Antibody variants against an ABM domain-containing protein

A lone tryptophan marks the site on the target, an ABM domain-containing protein. It lies on a strand, beside helices that carry both nonpolar and charged side chains. The binder is an antibody Fv, numbered sequentially along each chain. All structures and effects on binding described here are a prediction model's estimates, presumably reasonable but not measured.

Target: MTKTLYAEFTVKPGSEARVAEMMRELTEQVRREPGNQLFLPYTRESNPREYFVFEVYRDEAAFQEHITADYGARFNGELADHIEEDGSVLTWLQPVH

Starting design: VH: QVQLQESGPGLVKPSETLSLTCTVSGFSRILYFYHWVRQAPGKGLEWLGVILYPDLTLYNTPFTSRLTISVDTSKNQFSLKLSSVTAADTAVYYCARINLGLRDHWGQGTLVTVSS VL: EIVLTQSPDFQSVTPKEKVTITCRASQSVDTLLHWYQQKPDQSPKLLIKHATKLISGIPSRFSGSGSGTDFTLTINSLEAEDAATYYCQQNRGGRYTFGQGTKLEIK

Co-folded model of the target and the binder:
């Protein structure tokens, strides 16, 4: 069964350019994961410091490989210094159909 | 703000199961990063394991056969069960939340003595 | 399985001296190496993350360096409150390992 979620965080003023660069690099790495089916980062039009990242992984094992990846640990360690939250806020999704 | 508190019996008999619970304020809904770490008297820190979410637990290799870490989201708690204990399992046990951002939150630690 | 070996195990030091503690990993941990301080009867406290990043609120006399397998924690001008045990810790691959610890005492 696919694992579908979105991640949200709010970038601190002054960190916008750095986080955009970090996210571009992360996106390249995540999309190389054999089990990643989608990795789509967005900011909200109403506030470009508010990130929304839509993610789909093939199965539970694919998601477990994703959350244990070294580049993810590096990204999240630095991200914590640039966001309002304690870390990315994750929400699981299920298909309607 | 995340706060953690260990609870459980301070004395456990050899061959029995050591059982501890950690109560977490600010409990995460999806990714937990809840750890157990112990420290035998006069010794260094020993990582026991982490639960990242209900179906993903990573254990330190020597403990894979004896250790269970679990979560009860309805009580905002995570737990440790260590079976077949001996005197070597006497230690201060810490629960901690150590996410990938490394904004660590540690409990105060609780001493568990394994003795007849 | 990644083993972290610290040196020295123990050091008796005089205030205001520079102290250097090393940590060697059995295989590369890239920059996923962190330093903790533990005072008697207290929980461990994170000092440095990702080898070099000083945690907010930690005094600037603490610094870290290294990547890959060889890492160093430095305390410039040691103060009495720095008497503690220091641990390196890595989290590569989602698994955690602590070094055996380095105990600093004041002469």
């Amino acid at each position: 069964m696919t694992k579908t979620l979105y991640a949200e965080f709010t970038v601190k003023p002054g960190s916008e350019a750095r986080v955009a660069e970090m996210m571009r690099e992360l996106t390249e790495q995540v999309r190389r994961e054999p089990g990643n089916q989608l990795f789509l980062p967005y900011t909200r039009e109403s506030n470009p410091r508010e990130y929304f990242v839509f993610e789909v992984y093939r199965d539970e094992a694919a998601f477990q490989e994703h959350i244990t990846a070294d580049y993810g640990a590096r990204f999240n360690g630095e991200l914590a210094d640039h966001i309002e939250e304690d870390g990315s806020v994750l929400t699981w999704l299920q298909p309607v159909h | 703000q995340v706060q953690l508190q260990e609870s459980g019996p301070g004395l456990v008999k050899p061959s029995e199961t050591l059982s501890l619970t950690c109560t977490v304020s600010g409990f995460s809904r999806i990714l937990y990063f809840y750890h157990w770490v112990r420290q035998a008297p006069g010794k260094g820190l020993e990582w026991l394991g982490v639960i990242l979410y209900p179906d993903l637990t990573l254990y330190n290799t020597p403990f894979t056969s004896r250790l269970t870490i679990s979560v009860d989201t309805s009580k905002n708690q995570f737990s440790l069960k260590l079976s077949s204990v001996t005197a070597a399992d006497t230690a201060v046990y810490y629960c901690a939340r150590i996410n990938l951002g490394l904004r660590d939150h540690w409990g105060q630690g609780t001493l568990v003595t394994v003795s007849s | 399985e990644i083993v972290l070996t610290q040196s020295p195990d123990f050091q008796s030091v005089t205030p205001k001296e520079k102290v250097t503690i090393t940590c060697r990993a059995s295989q590369s941990v890239d920059t996923l190496l962190h330093w903790y301080q533990q005072k008697p009867d207290q929980s461990p406290k994170l000092l440095i993350k990702h080898a070099t990043k000083l945690i907010s609120g930690i005094p600037s006399r603490f610094s870290g360096s290294g990547s890959g397998t060889d890492f160093t924690l430095t305390i410039n001008s040691l103060e009495a409150e720095d008497a503690a045990t220091y641990y390196c810790q890595q989290n590569r691959g989602g698994r955690y390992t602590f070094g055996q610890g380095t105990k600093l005492e004041i002469k």

Each round alters the reference, meaning the best design so far. Round 1 changes heavy-chain tyrosine 53 to glutamine in CDR-H2, where the tyrosine rests against target Phe63. Given this change, the model expects greatly diminished binding. No reliable bound arrangement emerges, perhaps because a flexible polar amide is a poor neighbour for the phenylalanine ring.

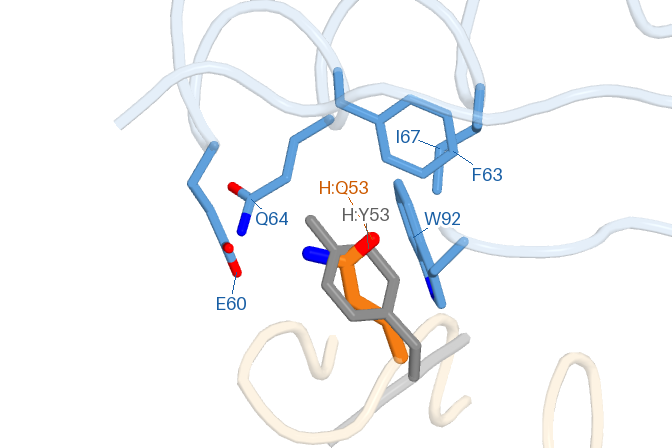
Heavy-chain tyrosine 53 (gray) to glutamine (orange), with target Glu60, Phe63 and Trp92 among the residues in blue. Here and below, any dashes link polar atoms that lie close in one sampled model; the description keeps to bonds found in a majority of the models.

Round 2 changes light-chain glycine 93 to lysine in CDR-L3, where the backbone hydrogen-bonds to target Asp70. The prediction is much improved binding, and this variant becomes the reference. The backbone bond persists, while heavy-chain Leu52 loses contact with target Ile67. These contacts do not explain the gain, although a positive charge near Asp70 may help.

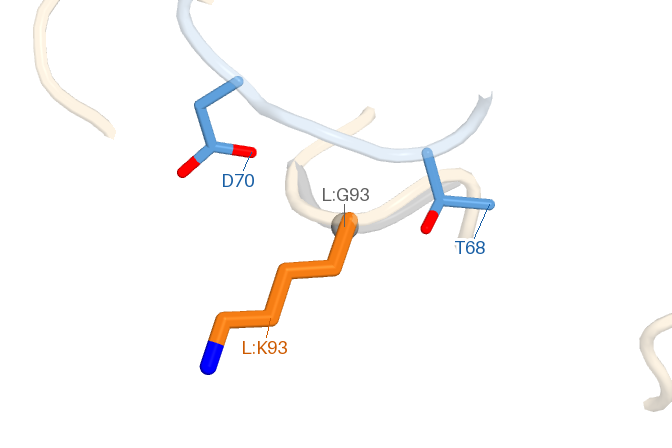
Light-chain glycine 93 to lysine, with target Thr68 and Asp70.

Round 3 changes light-chain glycine 94 to threonine, at a CDR-L3 position that grazes target Thr68. With threonine present, the binder's hold is expected to loosen sharply. The model cannot place the antibody with confidence, suggesting that the loop needs glycine's small size or backbone freedom.

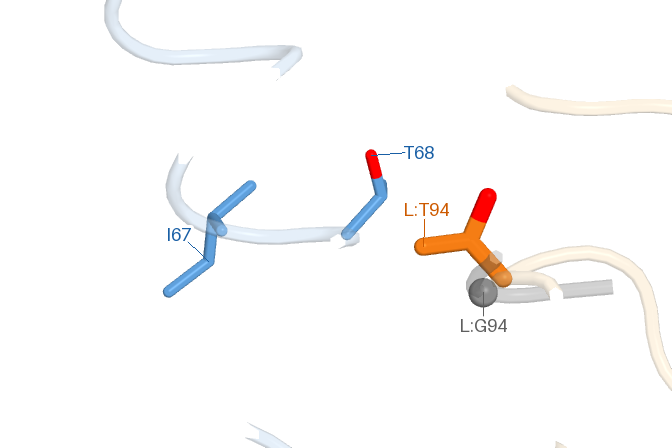
Light-chain glycine 94 to threonine, with target Ile67 and Thr68.

Round 4 changes light-chain histidine 50 to asparagine in CDR-L2. The histidine lies against target Arg74 and Gly77. Versus the reference, the variant is predicted to be the weaker binder. Asparagine only brushes Arg74, and probably covers less of the helix than the ring does.

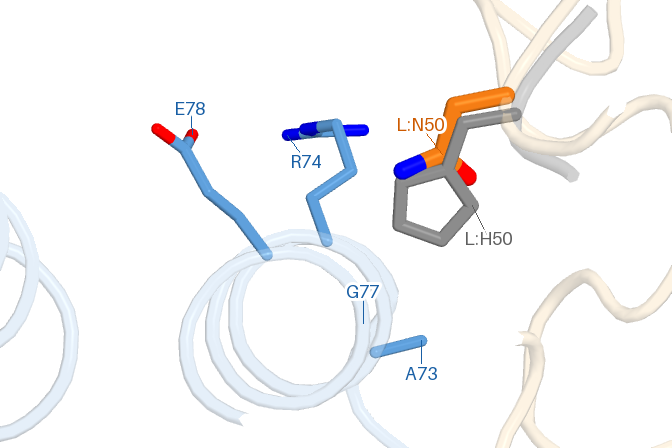
Light-chain histidine 50 to asparagine, with target Arg74 and Gly77.

Round 5 changes light-chain aspartate 30 to proline in CDR-L1. The aspartate forms a salt bridge with target Arg74 but also sits near the like charge of target Asp70. In modelled binding, the variant is impaired. Proline makes only marginal contact with Arg74, so losing the bridge apparently outweighs any relief from repulsion.

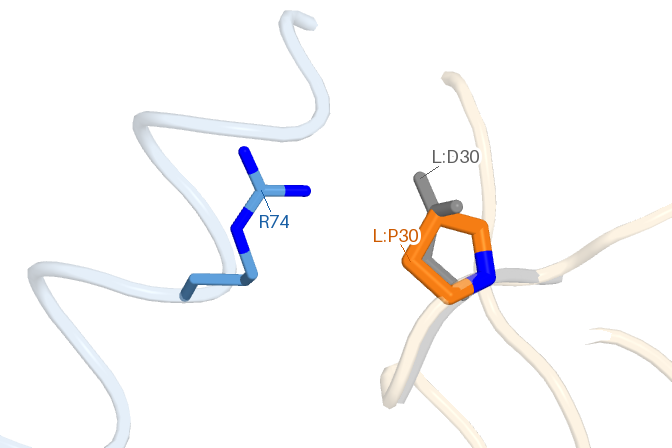
Light-chain aspartate 30 to proline, with target Arg74.

Round 6 changes heavy-chain isoleucine 30 to leucine, at a CDR-H1 position just reaching target Leu90. Given leucine, the model expects essentially unaltered binding, and the reference stays. Leucine has no consistent target contact, and heavy-chain Tyr53 loses a hydrogen bond to target Glu60. Neither lost contact seems to contribute much.

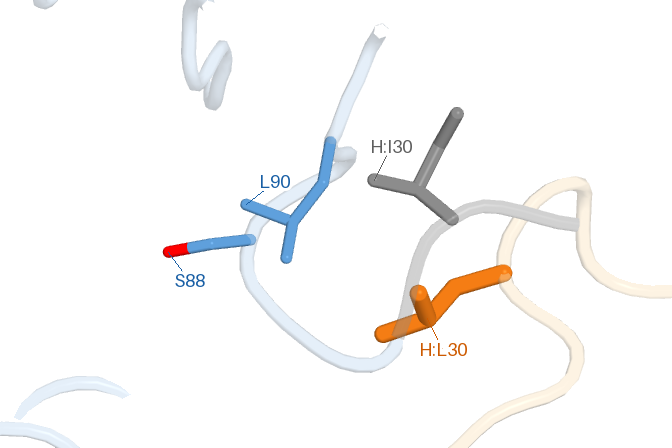
Heavy-chain isoleucine 30 to leucine, with target Ser88 and Leu90.

Round 7 changes light-chain aspartate 30 to tyrosine, again replacing the partner of target Arg74. Binding is computed to be greatly weakened relative to the reference. No dependable complex results. Like proline, tyrosine cannot form the salt bridge, and its bulk may add a further penalty.

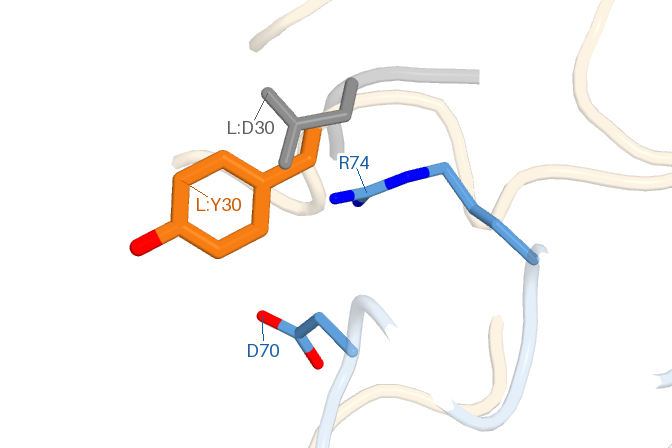
Light-chain aspartate 30 to tyrosine, with target Asp70 and Arg74.

Round 8 changes heavy-chain tyrosine 53 to serine. In the reference, the tyrosine contacts target Glu60 and Phe63 and hydrogen-bonds to the former. With serine present, the hold is predicted to tighten, and the change is carried forward. Serine sits against target Phe63 and Trp92. Nearby, heavy-chain Leu52 regains target Ile67, heavy-chain Pro54 meets Trp92, and heavy-chain Asp55 forms a salt bridge with target Lys3. A small side chain plausibly lets the whole loop settle closer, as the longer glutamine would not.

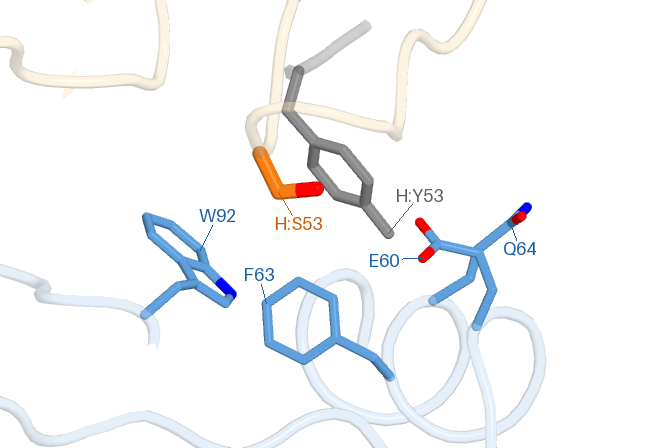
Heavy-chain tyrosine 53 to serine, with target Glu60, Phe63 and Trp92.

Round 9 changes light-chain leucine 32 to methionine in CDR-L1, where leucine nestles against target Asp70, Ala73 and Arg74. Against the reference, the model rates this variant the weaker binder. Methionine keeps only Asp70, and light-chain His50 also loses its packing with Arg74. Leucine's branched shape probably fits this helical surface better.

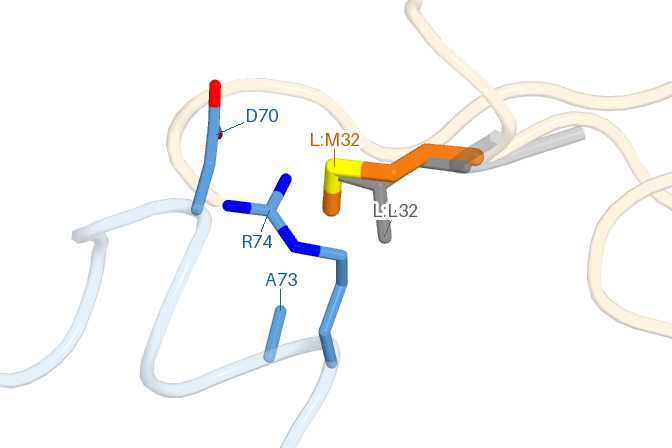
Light-chain leucine 32 to methionine, with target Asp70, Ala73 and Arg74.

Round 10 changes heavy-chain leucine 100 to threonine, at a CDR-H3 position that skims target Gly77. Predicted binding is about unchanged, and the reference stands. Threonine lightly touches target Ala73 and Gly77, so neither side chain appears to add much.

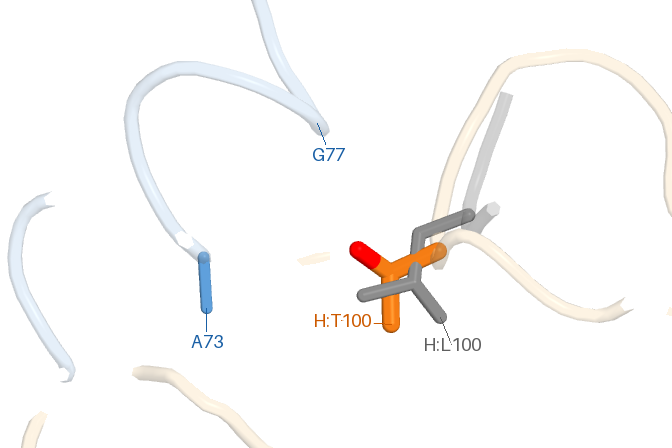
Heavy-chain leucine 100 to threonine, with target Ala73 and Gly77.

Round 11 makes two CDR-H2 changes, heavy-chain serine 53 to asparagine and leucine 58 to arginine. The serine lies against target Phe63 and Trp92, while the leucine grazes target Gln64 and Thr68. Given both, the model expects greatly diminished binding. Arginine keeps the same faint contacts, but asparagine scarcely meets the two rings. Heavy-chain Phe33, Pro54 and Asp55 lose target Ile67, Trp92 and Lys3, respectively, although heavy-chain Tyr32 gains a hydrogen bond to the backbone of target Ser88. An amide at position 53 may unseat the loop, consistent with round 1, but neither change is tested alone.

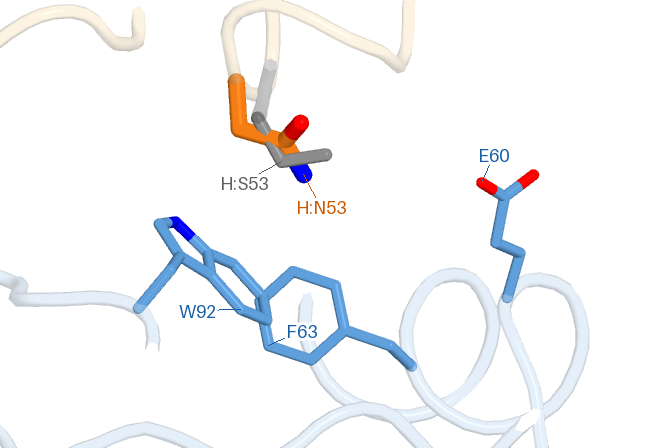
Heavy-chain serine 53 to asparagine, with target Glu60, Phe63 and Trp92.

Round 12 changes light-chain glycine 94 to alanine, at the point of light contact with target Thr68. The prediction is far weaker binding than in the reference. As with threonine, the antibody's placement becomes uncertain. Even a methyl group seems too much, whether through crowding or backbone strain.

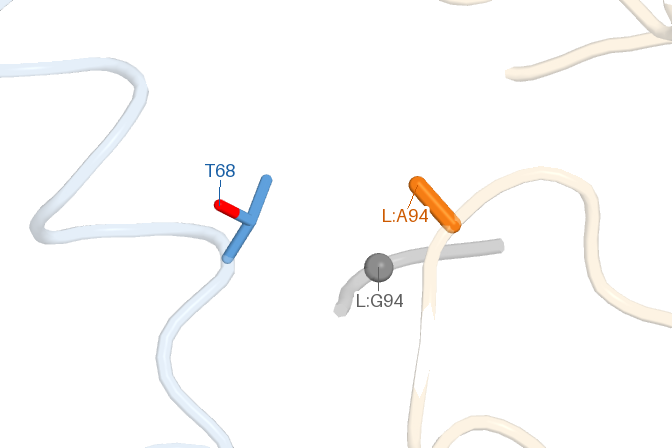
Light-chain glycine 94 to alanine, with target Thr68.

Round 13 changes light-chain leucine 32 to aspartate, replacing the side chain that covers target Asp70, Ala73 and Arg74. With aspartate present, the modelled hold loosens severely. No convincing complex forms. The change likely both removes nonpolar packing and puts a negative charge beside Asp70.

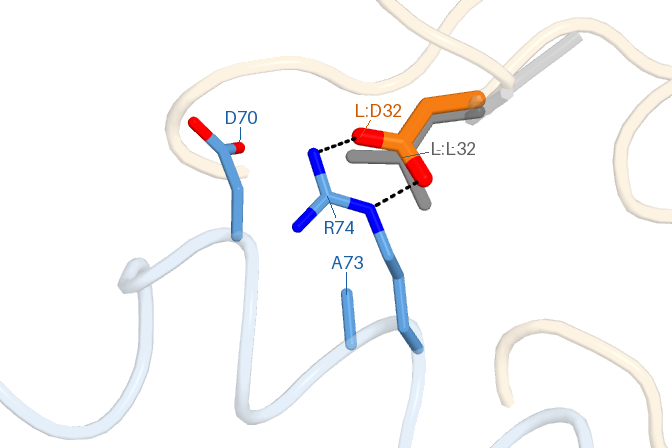
Light-chain leucine 32 to aspartate, with target Asp70, Ala73 and Arg74.

Round 14 changes light-chain threonine 31 to glutamine in CDR-L1, where threonine brushes target Arg74. The variant is predicted to bind about as well as the reference, which is kept. Glutamine finds no lasting target contact, suggesting that this position is peripheral.

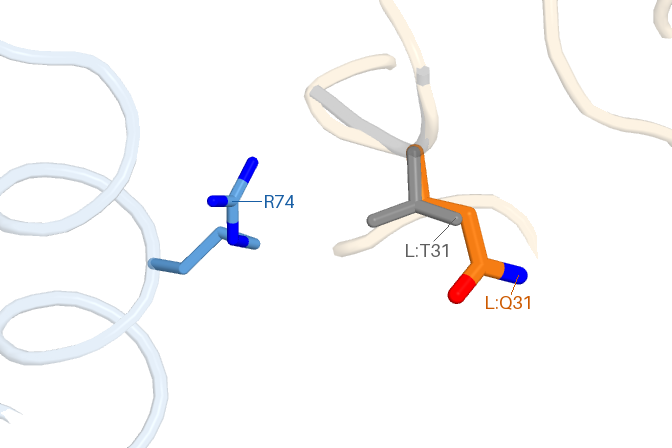
Light-chain threonine 31 to glutamine, with target Arg74.

Round 15 changes light-chain lysine 49 to tryptophan. This framework lysine forms a salt bridge with target Asp81 and a hydrogen bond to the backbone of target Gly77. In computed binding, the variant is heavily impaired. Tryptophan lies on Gly77 but makes neither polar interaction, and light-chain Leu32 and His50 lose target Arg74 and Gly77, respectively. Besides lacking the charge, the large ring probably displaces its neighbours.

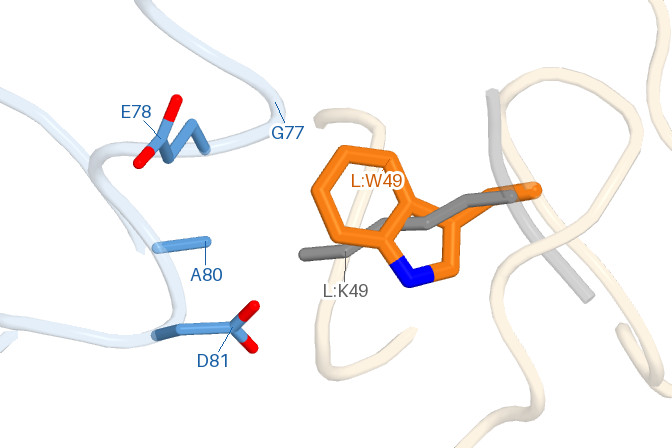
Light-chain lysine 49 to tryptophan, with target Gly77 and Asp81.

Round 16 makes two CDR-H3 changes, heavy-chain arginine 97 to lysine and leucine 100 to arginine. Arg97 forms a salt bridge with target Asp86, while Leu100 hardly reaches target Gly77. Given both, the model expects improved binding, and the variant becomes the reference. Lys97 has no stable target contact, whereas Arg100 lies against target Ile67 and Asn76. Heavy-chain Ile30 gains packing with target Trp92 and heavy-chain Arg103 with target Ala80, while light-chain Leu32 loses target Arg74. The longer reach at position 100 may outweigh the lost bridge, but the two changes cannot be credited separately.

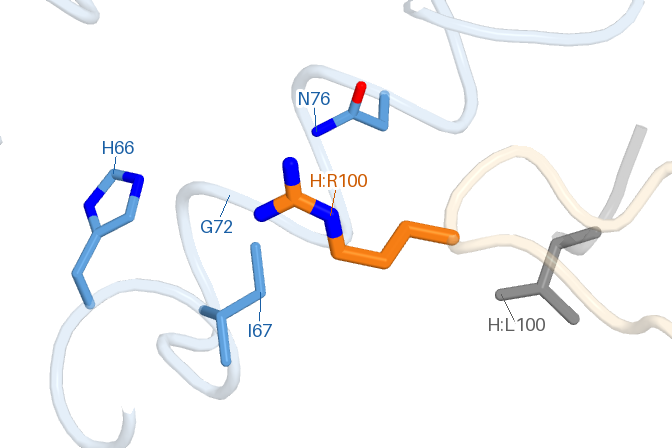
Heavy-chain leucine 100 to arginine, with target Ile67 and Asn76.

The round 16 variant is the best overall, with predicted binding far better than that of the start. It carries light-chain Lys93 and heavy-chain Ser53, Lys97 and Arg100.

Final design: VH: QVQLQESGPGLVKPSETLSLTCTVSGFSRILYFYHWVRQAPGKGLEWLGVILSPDLTLYNTPFTSRLTISVDTSKNQFSLKLSSVTAADTAVYYCAKINRGLRDHWGQGTLVTVSS VL: EIVLTQSPDFQSVTPKEKVTITCRASQSVDTLLHWYQQKPDQSPKLLIKHATKLISGIPSRFSGSGSGTDFTLTINSLEAEDAATYYCQQNRKGRYTFGQGTKLEIK

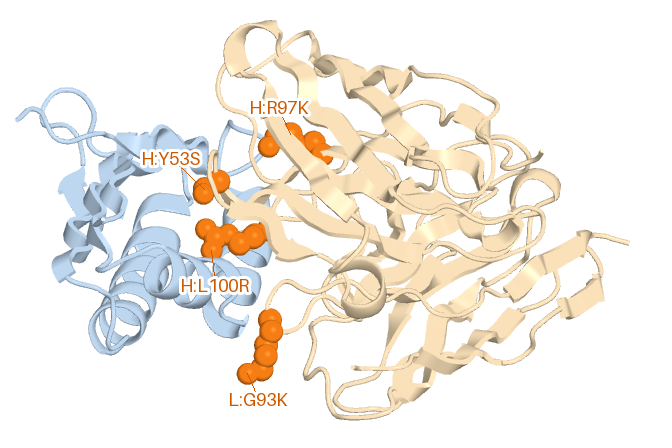
The final complex, with the target pale blue, the binder pale orange and the side chains that differ from the start as orange spheres.

Along the target's helical stretch from Asp70 to Asp81, the predictions favor complementary charges and close packing. They prefer light-chain Asp30 facing target Arg74, light-chain Lys49 facing target Asp81, and light-chain Arg92 and Lys93 near target Asp70, with branched light-chain Leu32 and the ring of light-chain His50 covering the helix. Light-chain position 94 is best left as glycine, whose backbone hydrogen-bonds to that of target Thr68 in the final model.

Around target Phe63 and Trp92, the predictions favor a small serine at heavy-chain position 53, with the neighbouring loop residues engaging the target. They also favor a long arginine at heavy-chain position 100, at least when paired with Lys97. Heavy-chain position 30 and light-chain position 31 tolerate the substitutions tried. The changes to avoid are amides at heavy-chain position 53, any added bulk at light-chain position 94, an acid or methionine at light-chain position 32, and loss of the salt bridges at light-chain positions 30 and 49.